# Designing a minibinder for a DUF192 domain-containing protein

The surface this binder covers belongs to an archaeal DUF192 domain-containing protein. It combines strands, whose exposed backbone offers hydrogen bonds, with loops rich in aromatic and other nonpolar side chains.

Target sequence: MALNNFTYTDERNKKRAIKVKRVSVFSTGLMFKRNSSPLLFDMGEYRTFSIHSLFCPRFKALWLDTEKKVVKIIDVKPWKLNLRGEGRYLLEIPLK

Starting binder, 63 residues: MDERELLRRAARDVRRVARRNGYPDPDEAFRRYYRAYRRLRRRDPAAARRFLEIPLSPSIYLD

Here is the predicted structure of the unmutated complex.
Amino acid sequence: MALNNFTYTDERNKKRAIKVKRVSVFSTGLMFKRNSSPLLFDMGEYRTFSIHSLFCPRFKALWLDTEKKVVKIIDVKPWKLNLRGEGRYLLEIPLK
Amino acid sequence: MDERELLRRAARDVRRVARRNGYPDPDEAFRRYYRAYRRLRRRDPAAARRFLEIPLSPSIYLD
Repeated sequence: MALNNFTYTDERNKKRAIKVKRVSVFSTGLMFKRNSSPLLFDMGEYRTFSIHSLFCPRFKALWLDTEKKVVKIIDVKPWKLNLRGEGRYLLEIPLK
Repeated sequence: MDERELLRRAARDVRRVARRNGYPDPDEAFRRYYRAYRRLRRRDPAAARRFLEIPLSPSIYLD
């Protein structure tokens, strides 16, 4: 799957650009991935949803509103459950 | 659903997701899952039950 340029407004109100793999909301995300590109999920609308990190590496999770502004950011350790936020987009950036 | 049924479902789901993602040993994947579950169950049985109830696929879920 090809990487796409994605721009967003970070938590400090600065524009950022990042190359992402666009994935389906039905994807298993970072599960069982060792060296993944950042993943971008589009929920299609602003809503509340949760993620888990079972079988995932450590990653930074960013919930973005419809205008692609960060509304929640967490540092996610492996083997966590019920990580809840609101947004239209979810950006998952693997951490080393 | 009782705990045994949840565990059977988890075993199927973990192996399926592991295979789908090219993980070489689905049974080892379930052993890792089960170890995490047991460790949590020792501390907090209610949280352990919720652990079994979380869908593995997709990794994003509505609750």

The binder has three helices and a C-terminal tail. At the start, the helices lie against target loop residues including F32, L54, F55 and W79. The tail pairs with the backbone of target S27, S50 and H52, and sets its own I60 among target F41, M43, F49 and L90.

Every structure here, and every rise, fall or lack of change in binding, is computed rather than measured. Each variant is made from the current lead, meaning the best design so far, and compared with it. All mutations are in the binder.

## 1. P55I

Problem: Does P55I leave predicted binding intact?

Solution: No, it impairs it severely. The backbone of binder P55 hydrogen-bonds to target H52, whereas isoleucine finds no lasting contact. Neighboring binder I54 and L56 also lose target L81 and M31, respectively. Proline's rigid ring may hold this part of the tail in shape.

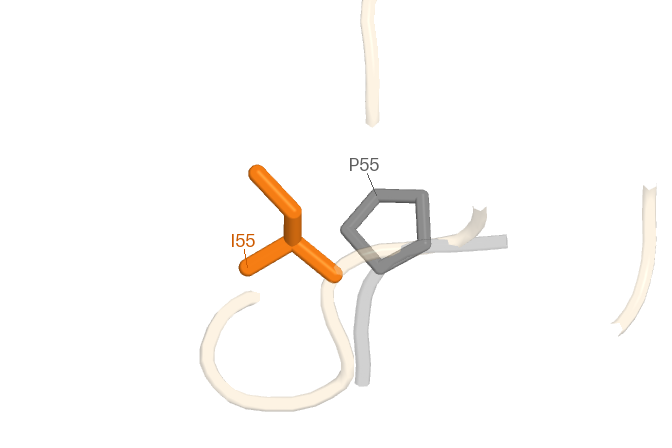
P55I, with the old side chain gray and the new one orange; target residues, blue in close-ups, are too distant to appear here. These views use one predicted model apiece and draw its polar contacts as dashes; the text follows the consensus of the predictions, so the two can differ.

## 2. S59N

Problem: If S59N were the only difference from the current lead, would binding remain the same?

Solution: Yes, it is predicted to stay about the same. Like serine, asparagine pairs with the backbone of target S27, rests against T28 and hydrogen-bonds to H52. Another compact polar residue apparently serves here, but the lead keeps serine.

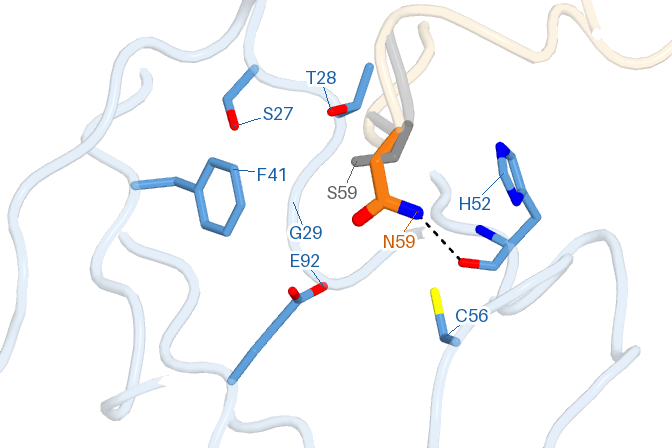
S59N beside target S27, T28 and H52.

## 3. A29V+A36L+S59A

Problem: Would A29V+A36L+S59A be a gain or a loss for binding?

Solution: A large predicted loss. In the lead, binder A29 meets target F32 and F55, binder A36 meets target W79, and binder S59 bonds to the target backbone. The variant cannot be placed reliably. Enlarging the alanines might crowd the aromatic rings, but no single mutation can be blamed.

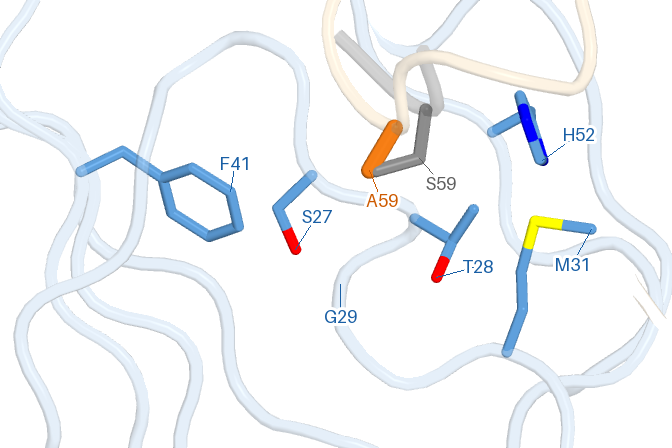
S59A near target S27, T28 and H52.

## 4. A29R+Y61Q+L62Y

Problem: What is the expected affinity change for A29R+Y61Q+L62Y?

Solution: A steep decrease, with no dependable model of the complex. Y61Q removes a ring lying against target S50, I51 and H52, A29R brings charge to a spot beside target F32 and F55, and L62Y enlarges the residue facing target R47 and F49. Any could contribute.

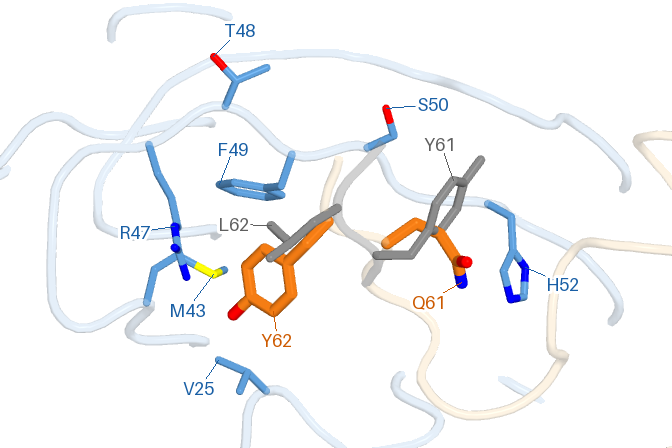
Y61Q+L62Y with target R47, F49, S50 and H52.

## 5. V17E+R31Y+P58A

Problem: Does V17E+R31Y+P58A leave binding intact?

Solution: Yes, and predicted binding improves, making this the current lead. Binder A58 trades proline's contact with target F26 for a backbone hydrogen bond to target H52. Binder E17 only grazes target F32, giving up valine's packing against target T28, M31 and F32, and position 31 has no stable contact either way. Alanine has the backbone NH that proline lacks, a plausible source of the gain, although P58A is not tested alone.

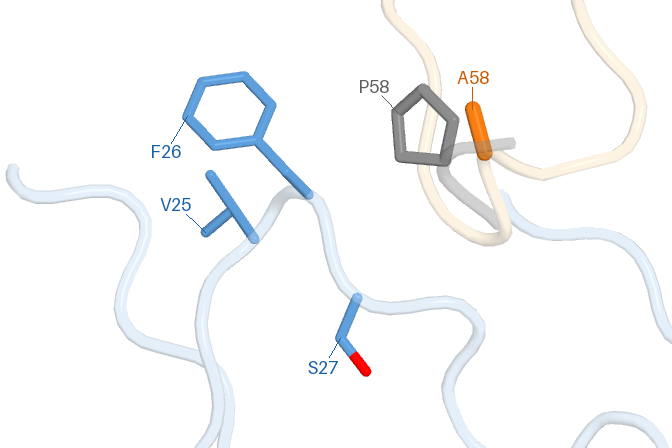
P58A alongside target V25, F26 and S27.

## 6. N21V+Y33I+Y61H

Problem: With only N21V+Y33I+Y61H separating it from the lead, would a variant bind equally well?

Solution: No, modelled binding falls sharply, and the binder's placement becomes uncertain. The replaced residues touch target F32, L54 and the S50 to H52 stretch, respectively. Losing two large rings may cost packing, but the effects cannot be separated.

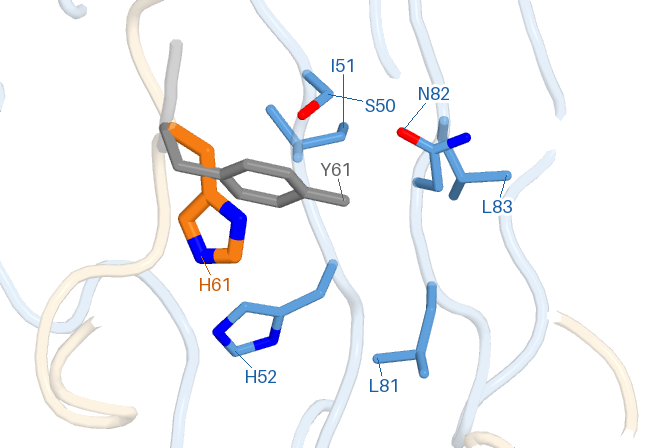
Y61H facing target S50, I51, H52 and N82.

## 7. Y61F

Problem: Would Y61F be a gain or a loss?

Solution: Neither, by prediction, so the lead keeps tyrosine. Phenylalanine preserves the backbone pairing with target S50 and the packing against S50, I51 and H52. It touches target N82 instead of hydrogen-bonding to it, suggesting that the hydroxyl is dispensable.

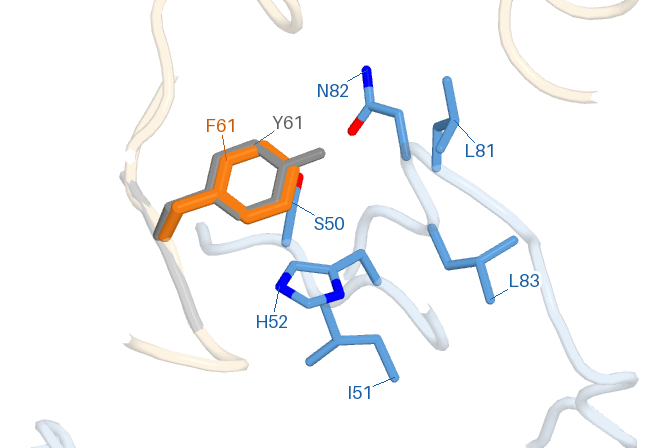
Y61F facing target S50, I51, H52 and N82.

## 8. S57P

Problem: What affinity change is expected for S57P?

Solution: A large decrease. Binder S57 only brushes target F26, S27 and T28, while proline sits against T28. A closer contact need not help: proline restricts the backbone and removes its NH, which may strain the tail.

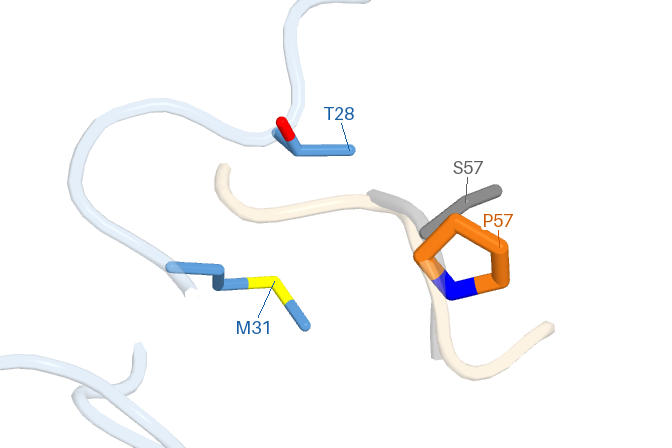
S57P near target T28 and M31.

## 9. L56S

Problem: Does predicted binding hold up after L56S?

Solution: No, it weakens greatly. Leucine lightly touches target M31, H52 and L54, whereas serine makes no persistent contact, and the first helix loses its packing against target F55. Even loosely fitted nonpolar bulk seems useful here.

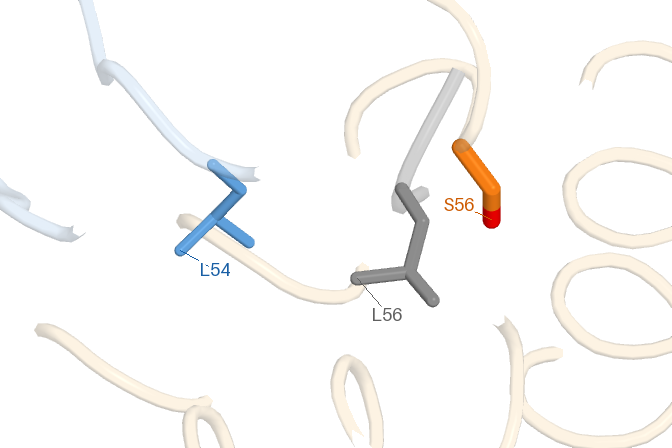
L56S beside target L54.

## 10. N21F

Problem: If N21F were the only change, would binding remain the same?

Solution: Yes, computed binding is about the same, and the lead stands. Both side chains lie against target F32, so the added ring finds no new partner.

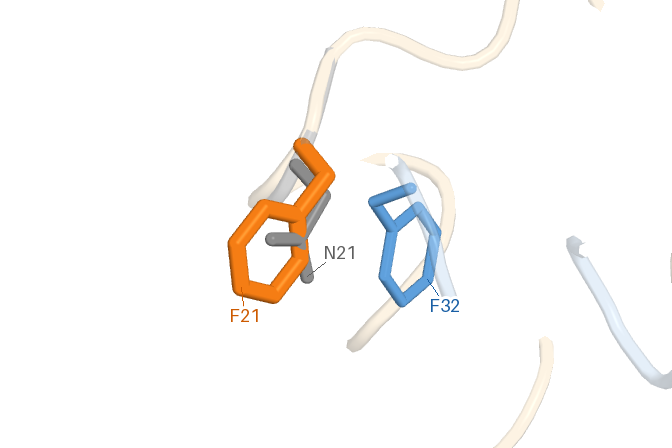
N21F beside target F32.

## 11. Y23L+A36G+Y61S

Problem: Is Y23L+A36G+Y61S a gain or a loss for binding?

Solution: A heavy predicted loss, with no trustworthy bound arrangement. All three side chains shrink: binder Y23 at target F55 and W79, binder A36 at target L81, and binder Y61 along the target strand. Lost packing may be responsible, and glycine can also loosen a helix.

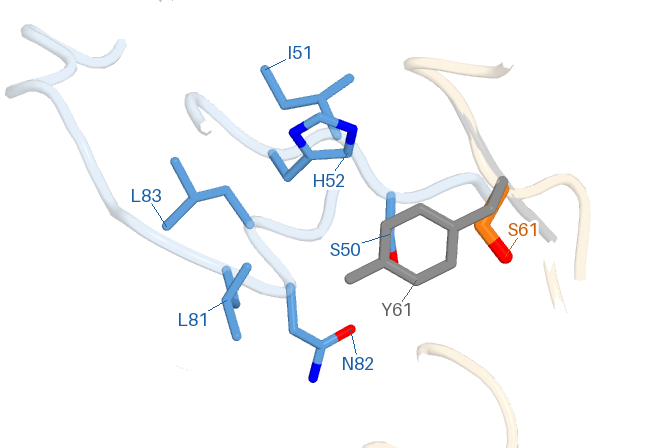
Y61S with target S50, I51, H52 and N82.

## 12. R32V+Y37V+R43M

Problem: How is affinity expected to change with R32V+Y37V+R43M?

Solution: It drops substantially. In the lead, binder R32 rests on target W79, while binder Y37 and R43 skim target L81. The new contacts cannot be modelled reliably. Valine is a poor helix former, so adding two might destabilize the second helix.

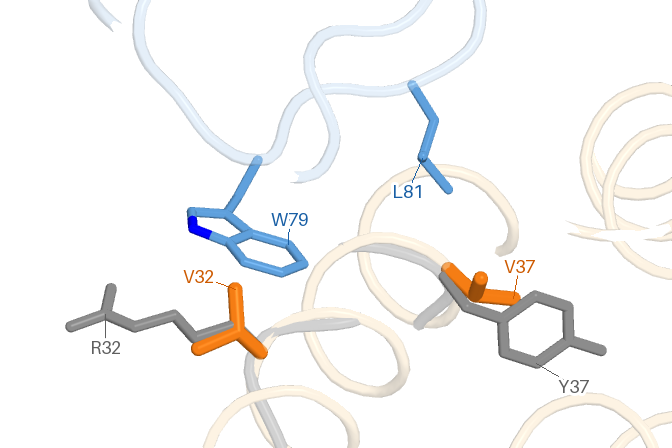
R32V+Y37V near target W79 and L81, with the variant laid onto the earlier design's pose.

## 13. N21Y+R39Q+S59L

Problem: Does N21Y+R39Q+S59L leave binding intact?

Solution: No, predicted binding suffers badly. Binder Y21 still meets target F32, R39Q removes a positive charge near target K80, and binder L59 gains packing against target T28 and F41. These look harmless, but serine's hydrogen bond to the target S27 backbone disappears. Leucine may be too bulky or nonpolar there, though this combination cannot establish that.

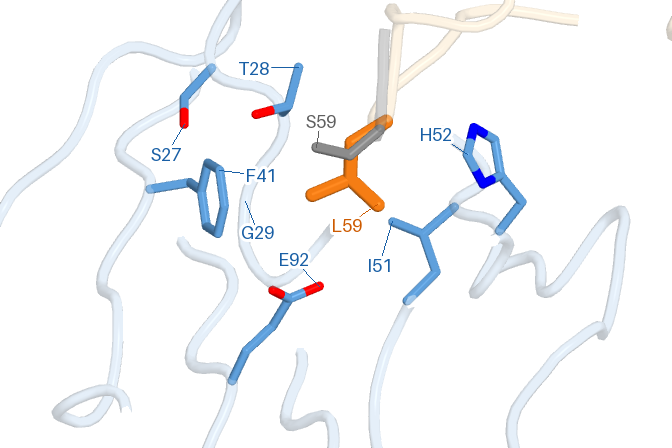
S59L among target S27, T28, F41 and H52.

## 14. N21L+A58D+Y61R

Problem: Would binding remain the same with N21L+A58D+Y61R?

Solution: No, it is predicted to be far weaker, and no clear docking emerges. Binder N21 had touched target F32, binder A58 had bonded to target H52, and binder Y61 had covered the adjoining strand. Two new charges in this closely held tail may be costly to shield from water.

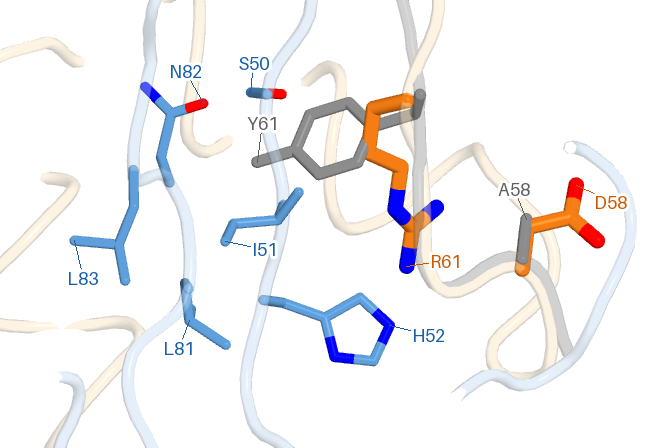
A58D+Y61R with target S50, I51, H52 and N82.

## 15. R32L

Problem: Would R32L be a gain or a loss for binding?

Solution: A predicted gain, and this variant becomes the current lead. Both residues contact target W79, but leucine is uncharged and favors helices, which probably suits this spot against the indole ring. Elsewhere, binder N21 regains hydrogen bonds to target T28 and K33, binder A18 returns from target F55 to F32, and binder Y23 leaves target F55 and W79.

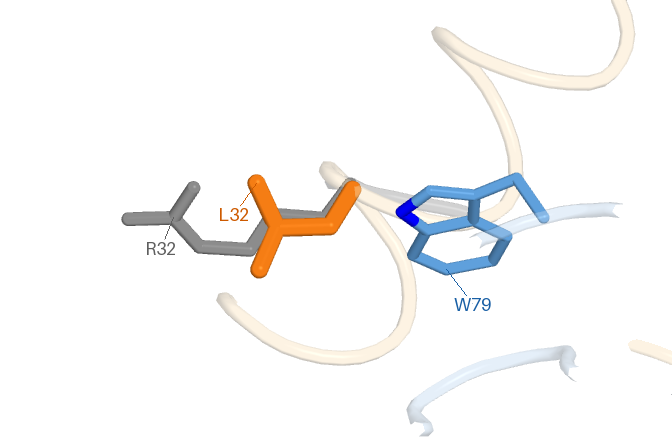
R32L beside target W79, with the old binder laid onto the new pose.

## 16. E17D

Problem: What is the expected affinity change for E17D?

Solution: A large decrease. Both acids only graze target T28 and F32, so local contacts do not explain it. Farther away, binder F51 loses target W79, and binder P55 loses its bond to target H52. The shorter side chain may alter how the first helix sits.

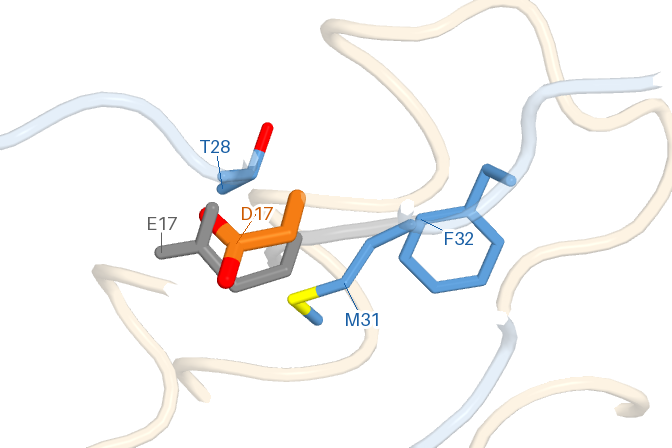
E17D near target T28, M31 and F32.

## 17. S57M

Problem: Does S57M preserve modelled binding?

Solution: No, it strongly impairs it. Methionine makes only glancing contact with target T28 and M31. Contacts shift elsewhere, with losses including the bond from binder N21 to target T28. The tail may accommodate a longer side chain poorly here.

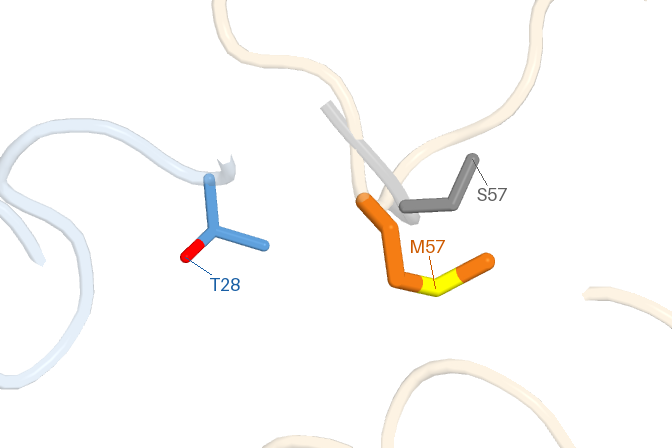
S57M beside target T28.

## 18. L32F+Y33F+A36L

Problem: If L32F+Y33F+A36L were the only differences, would binding stay level?

Solution: No, predicted binding drops steeply, leaving the complex poorly defined. Binder L32 and A36 both touch target W79, so enlarging them may overcrowd it. Y33F, facing target L54 and F55, could also contribute.

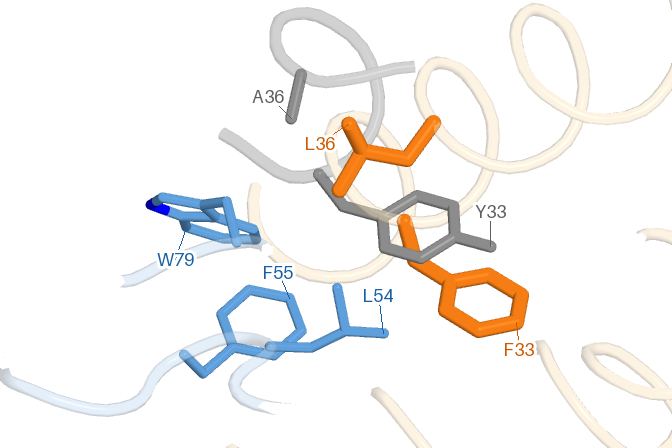
Y33F+A36L with target L54, F55 and W79.

## 19. S57Y

Problem: Would S57Y be a gain or a loss?

Solution: A large predicted loss. Tyrosine brushes target F26, S27 and T28 just as serine does, so the contacts offer no explanation. Together with proline and methionine, it suggests that this position needs a small polar residue that leaves the backbone free.

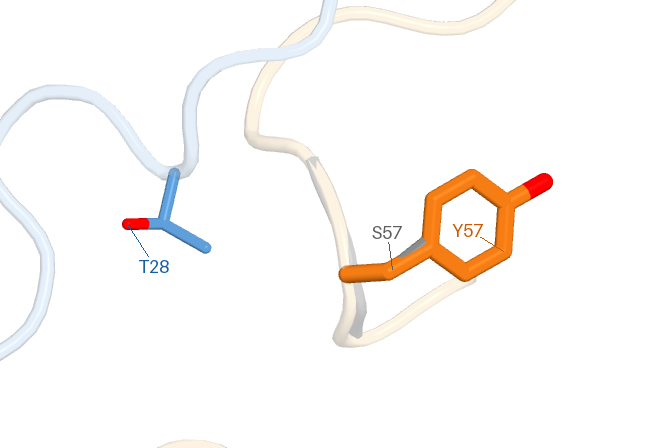
S57Y beside target T28.

## What this target wants from a binder

The best design is variant 15, carrying V17E+R31Y+R32L+P58A, and it is predicted to bind far better than the start.

Final sequence: MDERELLRRAARDVRREARRNGYPDPDEAFYLYYRAYRRLRRRDPAAARRFLEIPLSASIYLD

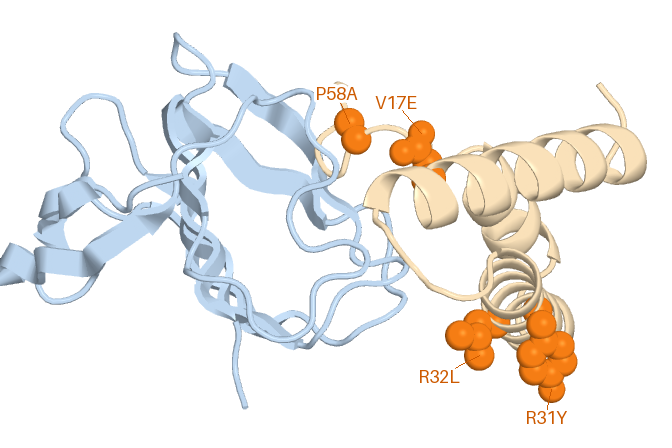
The final complex, with the target pale blue, the binder pale orange and side chains that differ from the start as orange spheres.

The predictions favor a tail whose backbone, at binder positions 55, 58, 59 and 61, hydrogen-bonds to target S27, S50 and H52. They support proline at 55, leucine at 56, serine at 57, and serine or asparagine at 59. Alanine at 58 looks useful, though it arrives with other mutations. Tyrosine or phenylalanine suits 61, and every other replacement there belongs to a much poorer combination. Binder I60 and L62 add nonpolar packing around target F49, but neither is tested alone.

On the helices, the predictions favor nonpolar cover for the target's loops: binder L32 and A36 on target W79, binder V14, A29 and Y33 on target F55, and binder F51 on target L54, W79 and L81. Beside target F32, binder position 21 accepts asparagine or phenylalanine.

The clearest changes to avoid are isoleucine at 55, serine at 56, proline or bulk at 57, and shortening binder E17 to aspartate. Enlarging binder A29 or A36 also looks unfavorable, though that evidence comes only from combined mutations.